A nanobody against a cupin domain from Desulfovibrio subterraneus

The target is a cupin type-2 domain-containing protein from Desulfovibrio subterraneus.

Target sequence: MLNNPFLNSHIALADADICCSEVSWNPHPAFTGVALRHMVTSGHTQGRFSIHLVRVDPGCVLETHNHPDNWEFHSVVSGSARCELDGRITEYAAGVCGVMPQGVAHKVVAGDDGVFILATFVPALL

Starting nanobody, numbered sequentially along the chain: DVQLVESGGGLVQPGGSLRLSCAASGRTFSGYWMGWFRQAPGKAREFVVAISSNGVTFDAVSLEGRFTISRDNAKNTVYLQINSLRPEDTAVYYCASLTWSFGPDGKFYLKPYYWGQGTLVTVSS

A model of the two together, with the target as the first chain:
Amino acid sequence: MLNNPFLNSHIALADADICCSEVSWNPHPAFTGVALRHMVTSGHTQGRFSIHLVRVDPGCVLETHNHPDNWEFHSVVSGSARCELDGRITEYAAGVCGVMPQGVAHKVVAGDDGVFILATFVPALL
Amino acid sequence: DVQLVESGGGLVQPGGSLRLSCAASGRTFSGYWMGWFRQAPGKAREFVVAISSNGVTFDAVSLEGRFTISRDNAKNTVYLQINSLRPEDTAVYYCASLTWSFGPDGKFYLKPYYWGQGTLVTVSS
């Protein structure tokens, strides 16, 4: 497992904390090795945005998809991947970011060590 | 927005075959899962078959493999081949674009997002 500070830290809200280790993983039923934690959701932001920790296991693929109602921002936390965004390929490594415009297809192919991505959605996905 | 237009419905005899088409227009087609649903008179709309954005197919187990979905992303078209037609297959067939979303429990589900107008298939002697 790569160094990922979002696994066991916390998220500070105005009057409470979210304990990251208590947030459940939600596996993707069709994309093997893909799971999300819903870190910040609609209830926390009055629907304005949501933030999810995305895990793609070594050699696994978050296959081509889009978000018809949301813009998405990727912040790569650790690991490596290739991101295809409407035909353009970006090499993901810690600190690389990607902007996924609303409705635009994208795909993430994890490298040999997998990848963790902090994904922000506007408006909230969940 | 994506607009979906089905065609190819009609009257066929039991045991026959029919190919339905679904033309998509608007934004990118390649990021959507696509599916076919059907609605018999007086019944709820039911899932028939889906195809992933990269060509992997899923069908309803009860349909015994008689329904085959395919897609041509270059033509923005999805097809449904229906073989060995039975009177119980009589329904309005709907094409839908599908995207992964989340339910209140935080789990993934495949959500119909855009629907076509439907095309009628009648299986009768």
């Amino acid at each position: 497992m790569l160094n990922n500070p979002f696994l066991n830290s916390h998220i500070a809200l105005a009057d409470a904390d979210i304990c990251c280790s208590e947030v459940s993983w939600n596996p993707h039923p069709a994309f093997t090795g893909v799971a999300l934690r819903h870190m910040v959701t609609s209830g926390h932001t009055q629907g304005r945005f949501s933030i999810h920790l995305v895990r793609v296991d070594p050699g696994c693929v978050l296959e081509t998809h889009n978000h018809p109602d949301n813009w998405e921002f990727h912040s790569v936390v650790s690991g490596s991947a290739r991101c295809e965004l409407d035909g353009r390929i970006t090499e993901y490594a810690a600190g690389v970011c990607g902007v996924m415009p609303q409705g635009v297809a994208h795909k993430v192919v994890a490298g040999d060590d997998g990848v963790f991505i902090l994904a922000t959605f506007v408006p909230a996905l969940l | 927005d994506v607009q979906l237009v089905e065609s190819g419905g009609g009257l066929v005899q039991p045991g026959g075959s029919l190919r339905l088409s679904c033309a998509a227009s608007g934004r990118t087609f390649s990021g959507y899962w696509m599916g076919w649903f059907r609605q018999a008179p007086g019944k709820a709309r039911e899932f028939v078959v889906a195809i992933s954005s990269n060509g992997v197919t899923f069908d309803a187990v009860s349909l015994e493999g008689r329904f085959t979905i395919s897609r041509d992303n270059a033509k923005n078209t999805v097809y449904l081949q229906i073989n060995s037609l039975r009177p119980e297959d009589t329904a309005v067939y709907y094409c839908a674009s599908l995207t992964w979303s989340f339910g209140p429990d935080g789990k993934f589900y495949l959500k119909p997002y855009y629907w076509g107008q439907g095309t009628l298939v009648t299986v009768s002697s």

All structures, and all verdicts on whether binding rises, falls or holds, come from computation rather than measurement.

The first step is S30K+T99S. The nanobody's Ser30, in CDR1, only grazes the target, while Thr99, in CDR3, hydrogen-bonds to the backbone of target Asn66 and rests on Pro68. Computed binding goes up, and this design becomes the incumbent, the best so far. Lys30 forms a salt bridge with target Asp86, and Ser99 keeps the threonine's contacts while adding a hydrogen bond to Asn66, although nanobody Tyr113 lets go of target Asp69. Either new polar contact could account for the gain.

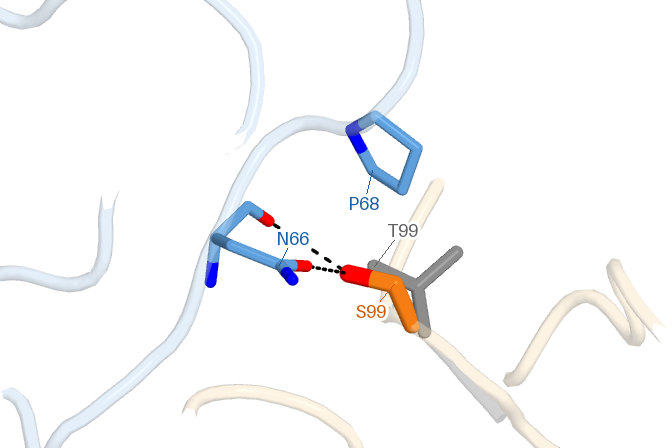
T99S beside target Asn66 and Pro68, with the old side chain gray, the new one orange and the target's residues blue. Dashes in these pictures mark polar contacts in a single prediction; some don't hold up in repeat predictions, and the text doesn't count them.

Next comes S53V+S101T+K111R. In the incumbent, Ser53 of CDR2 and Ser101 and Lys111 of CDR3 merely brush target Thr64, Leu125 and Asp69, respectively. Predicted binding is stronger, and all three mutations are kept. Val53 packs against Thr64, Arg111 makes a salt bridge with Asp69, and Thr101 remains peripheral, while a backbone hydrogen bond between nanobody Gly31 and target Asn66 disappears. Added packing and charge pairing may both help, but their shares cannot be separated.

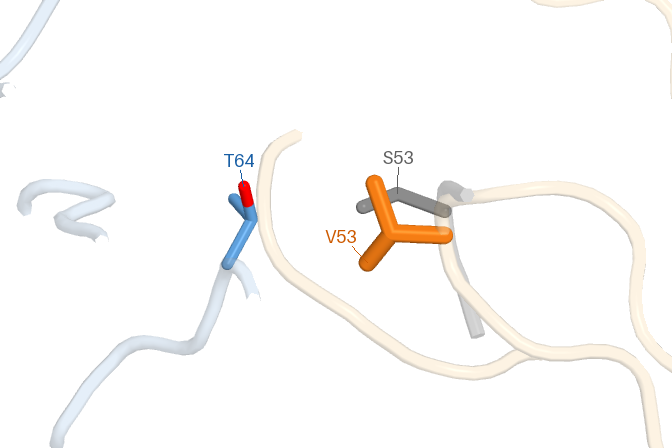
S53V beside target Thr64.

K30D+G31D+Y113K alters CDR1 and CDR3 together. At this point Lys30 hydrogen-bonds through its backbone to target Asn66, Gly31 lies loosely alongside, and Tyr113 leans on target Pro68. The variant is a much poorer predicted binder and is discarded. Asp30 has no lasting contact, and nanobody Ser99 loses its hydrogen bonds to Asn66. Asp31 does engage Asn66 and Ala105, and Lys113 pairs with Asp69, but evidently without compensating. One possible cause is the negative charge brought near target Asp86.

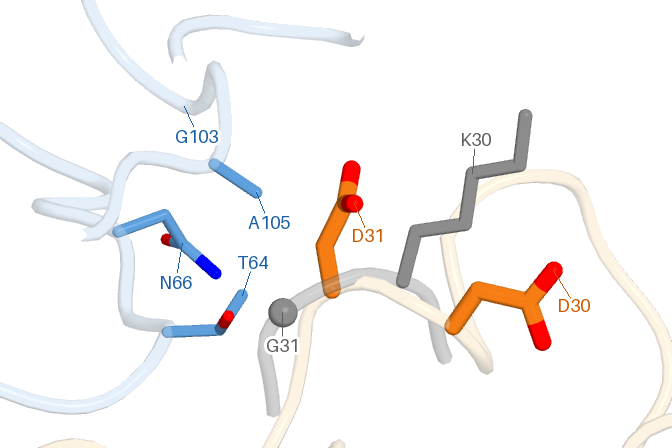
G31D and K30D with target Thr64, Asn66 and Ala105.

G106L adds a side chain to a CDR3 glycine whose backbone hydrogen-bonds to target His38. Computed binding goes down, so the glycine stays. Leu106 preserves the bond and even packs against target His38 and Leu126, so the contacts do not explain the loss. The loop may need a backbone conformation that glycine adopts more easily.

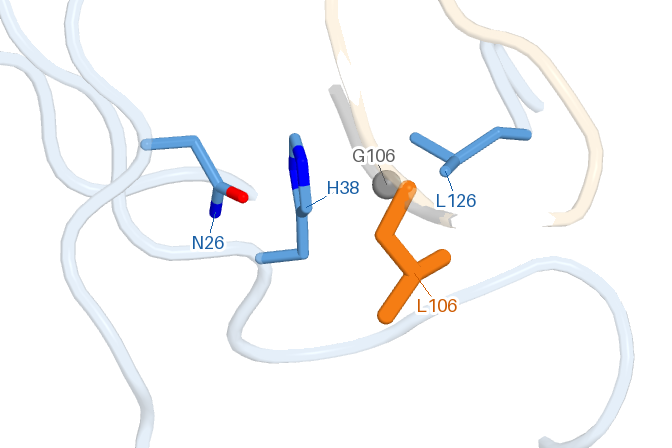
G106L with target Asn26, His38 and Leu126.

The following step, F102Y+G103P+R111G, lies entirely in CDR3. Phe102 sits against target Leu36, His38, Leu125 and Leu126, Gly103 skims Leu126, and Arg111 pairs with Asp69. Predicted binding is far weaker, and the incumbent stands. The variant has no reliable modelled pose, so its contacts cannot be read. A hydroxyl in a largely nonpolar patch, a proline restricting the backbone and the removal of a charged side chain are all possible causes.

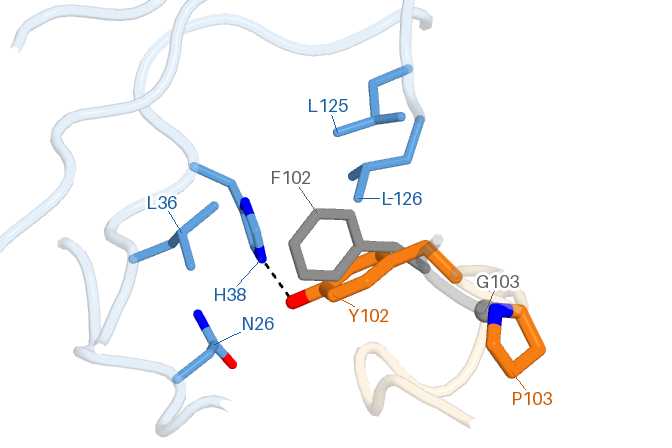
F102Y and G103P with target Leu36, His38, Leu125 and Leu126.

W33E replaces a CDR1 tryptophan that lies against target Ala30 and Phe31. The result is a better predicted binder and becomes the incumbent. Glu33 itself hardly reaches Phe31, but its neighbors rearrange. Val53 moves from target Thr64 to Phe31, Lys30 settles on Ala105, and Gly31 regains its backbone bond to Asn66, while Asn54 and Ser99 each give up a hydrogen bond. Removing the bulky indole plausibly lets CDR1 and CDR2 seat better, with little owed to contacts made by the glutamate.

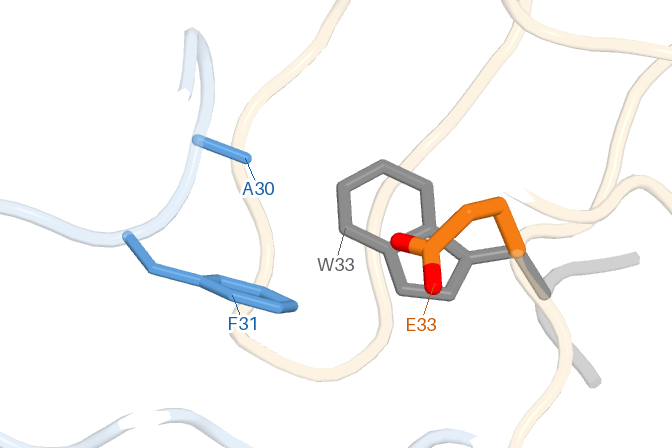
W33E beside target Ala30 and Phe31.

N54Y changes a CDR2 asparagine that now hydrogen-bonds to the backbone of target Ala30 and nestles against Phe31 and Glu63. Computed binding drops sharply, and the mutation is rejected. Tyr54 touches Glu63 and packs and hydrogen-bonds with Thr64, but leaves Ala30 and Phe31. Nanobody Val53 loses its packing, and Gly31 its backbone bond to Asn66. The ring seems too large for the asparagine's place and probably displaces the surrounding loops.

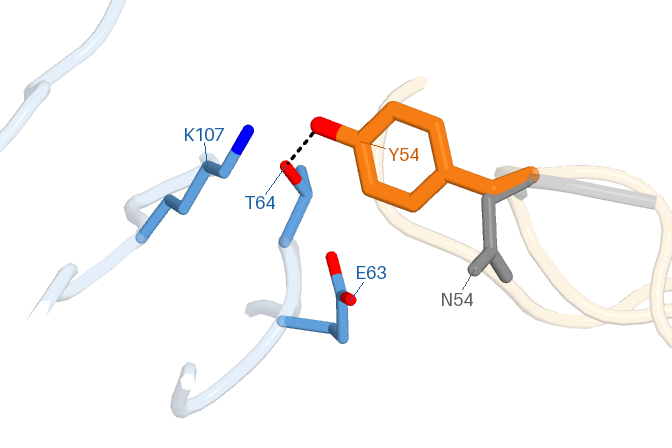
N54Y near target Glu63, Thr64 and Lys107, with the old binder overlaid on the new pose.

R111I puts a branched hydrocarbon in place of the arginine paired with target Asp69. Predicted binding is about the same, and the incumbent keeps Arg111. Ile111 makes no persistent contact, and nanobody Ser99 loses its hydrogen bond to the Asn66 backbone. The salt bridge therefore appears dispensable, perhaps because water competes well for charges at the edge of an interface.

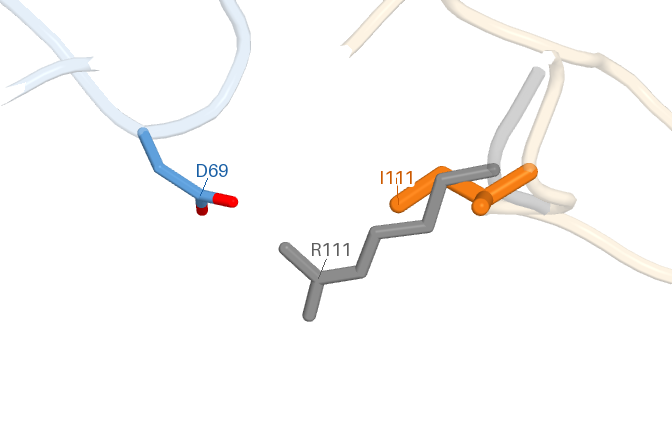
R111I near target Asp69.

N54Q lengthens by a methylene the amide that bonds to target Ala30 and touches Phe31 and Glu63. Computed binding goes down, and Asn54 is retained. Gln54 keeps only the packing on Glu63, nanobody Val53 slips from Phe31 to Thr64, and CDR1 loses contacts with Asn66 and Ala105. Since both glutamine and tyrosine abandon the Ala30 backbone, this site probably calls for a polar side chain of asparagine's short reach.

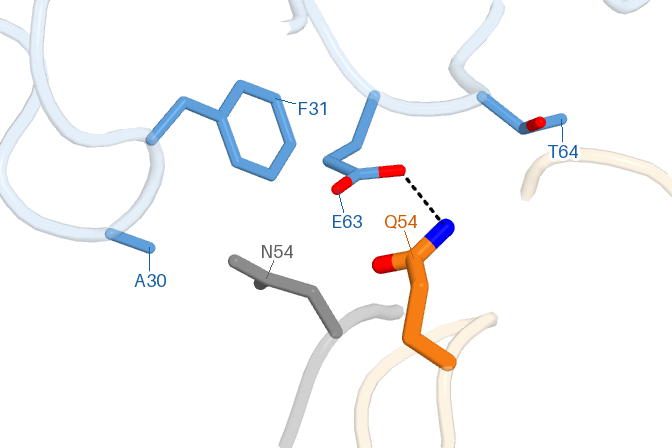
N54Q with target Ala30, Phe31, Glu63 and Thr64.

Y32F removes the hydroxyl from a CDR1 ring resting on target Asn66 and Pro68. Computed binding holds level, and the incumbent is unchanged. Phe32 packs against the same residues, which suggests that the hydroxyl contributes little.

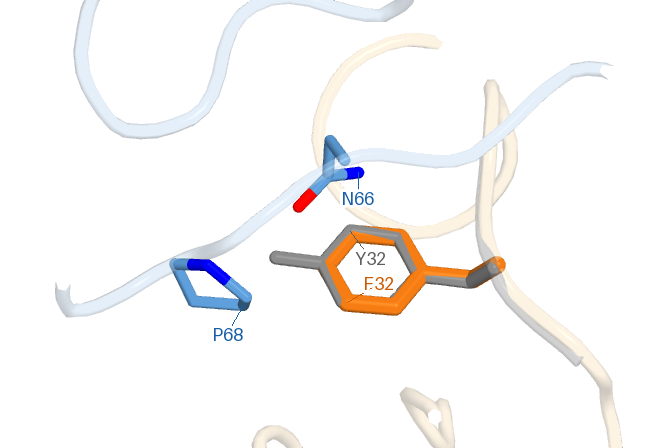
Y32F beside target Asn66 and Pro68.

In F58V+R111L, the outgoing residues are Phe58 of CDR2, which covers target Pro29 and Ala30, and Arg111, the partner of Asp69. This is a poorer predicted binder and is set aside. Neither replacement holds a contact with the target. Nanobody Val53 shifts to Thr64, and Asn54 loses its bond to Ala30. Because isoleucine is tolerated at 111, the missing ring at 58 is the likelier cause, though neither mutation is tried alone.

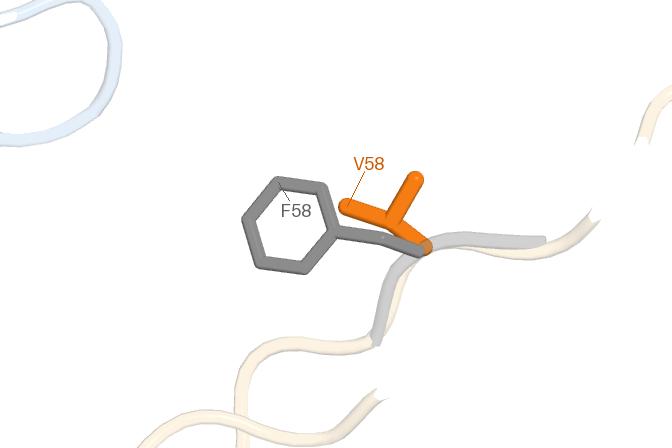
F58V, with the old binder overlaid on the new pose and no target residue near enough to draw.

W100F shrinks a CDR3 aromatic that packs against target His28 and Pro29. Predicted binding is essentially unchanged, and Trp100 stays. Phe100 retains both partners and also reaches Ala30, so a single ring apparently covers this surface well enough.

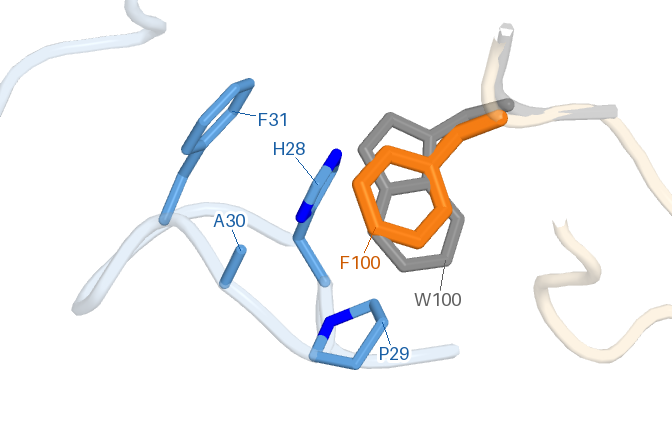
W100F with target His28, Pro29, Ala30 and Phe31.

S52N+F58L pairs two CDR2 mutations, at a serine that just touches target Ala30 and at the phenylalanine lying over Pro29 and Ala30. Predicted binding is weaker, and neither is carried forward. Asn52 and Leu58 both lack stable contacts. Nanobody Asn54 gains a hydrogen bond to Glu63, but Val53 leaves Phe31 and CDR1 loosens from Asn66 and Ala105. Again a smaller aliphatic residue seems unable to stand in for Phe58, although Asn52 may share responsibility.

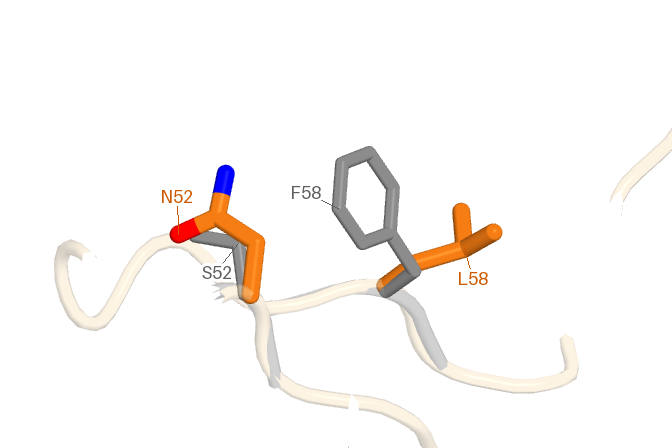
F58L and S52N, with the old binder overlaid on the new pose and no target residue near enough to draw.

G31D+Y32L returns to CDR1, where the Gly31 backbone bonds to that of target Asn66 and Tyr32 packs on Asn66 and Pro68. Computed binding stays about where it was, and the incumbent remains. Asp31 leans on Thr64, Leu32 has no settled contact, and Lys30 loses its hold on Asn66, Asp86 and Ala105. Nanobody Trp100 spreads onto Ala30 and Phe31, which may offset these losses. The result hints that the earlier decline with K30D+G31D+Y113K owes more to position 30 or 113 than to 31.

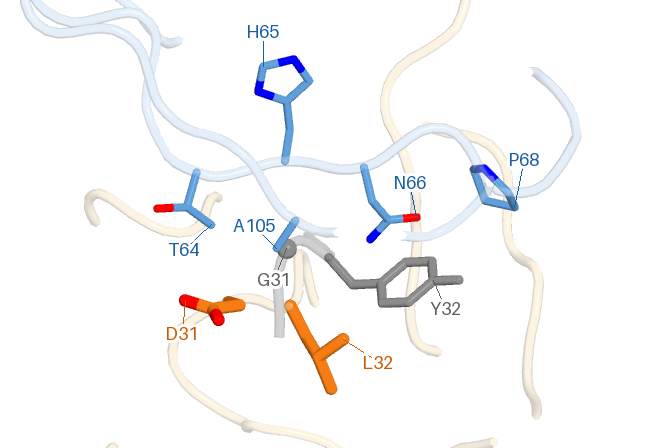
G31D and Y32L with target Thr64, His65, Asn66, Pro68 and Ala105.

W100S exchanges the indole lying on target His28 and Pro29 for a small polar side chain. Computed binding goes down, and the tryptophan is kept. Ser100 scarcely reaches His28, while nanobody Val53 parts from Glu63 and Ser99 from the Asn66 backbone. Taken with the tolerance of phenylalanine, this points to a need for a broad packing surface at position 100.

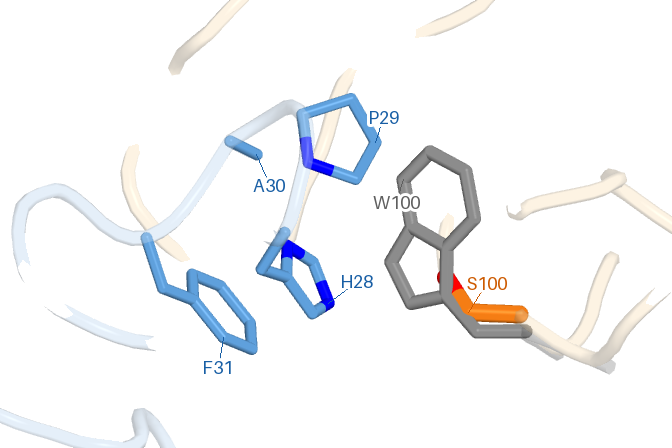
W100S with target His28, Pro29, Ala30 and Phe31.

The best design overall carries S30K+W33E+S53V+T99S+S101T+K111R. It is a far better predicted binder than the starting nanobody, and its interface is modelled with confidence.

Final sequence: DVQLVESGGGLVQPGGSLRLSCAASGRTFKGYEMGWFRQAPGKAREFVVAISVNGVTFDAVSLEGRFTISRDNAKNTVYLQINSLRPEDTAVYYCASLSWTFGPDGKFYLRPYYWGQGTLVTVSS

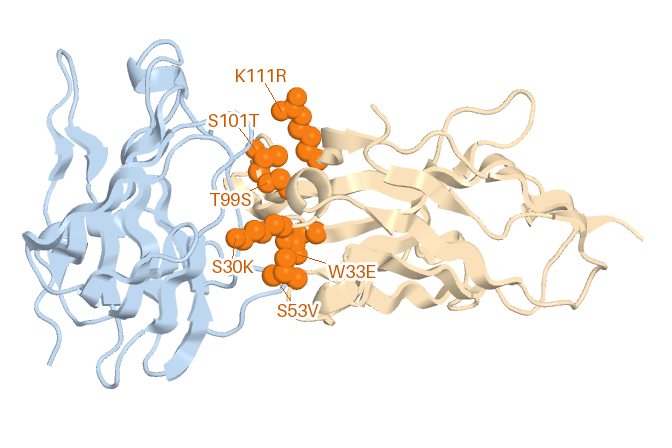
The whole final complex, with the target pale blue, the nanobody pale orange and the side chains that differ from the start as orange spheres.

For this target, the predictions favor aromatic cover of the loop from Pro27 to Phe31. Nanobody position 100 accepts tryptophan or phenylalanine, and position 58 appears to prefer its ring. Nanobody Phe108 also packs on this loop, and Phe102 fills the patch of target Leu36, His38, Leu125 and Leu126, though neither is varied alone. Beside target Ala30, Phe31 and Glu63, the favored arrangement is a short amide at 54, a compact valine at 53 and glutamate rather than tryptophan at 33. Glycine is preferred at 106, where the backbone meets target His38.

Along target Asn66 to Asp69, the best design uses hydrogen bonds from the CDR1 backbone and Ser99, with Tyr32 and Tyr113 on Pro68. Positions 31, 32 and 111 tolerate some change, and the salt bridges from Lys30 and Arg111 can each be lost at little predicted cost. The predictions argue against enlarging 54 or 106 and against stripping the ring from 100. Less certainly, they also disfavor smaller aliphatic residues at 58, an acid at 30 combined with lysine at 113, and the joint replacement of Phe102 and Gly103 by tyrosine and proline.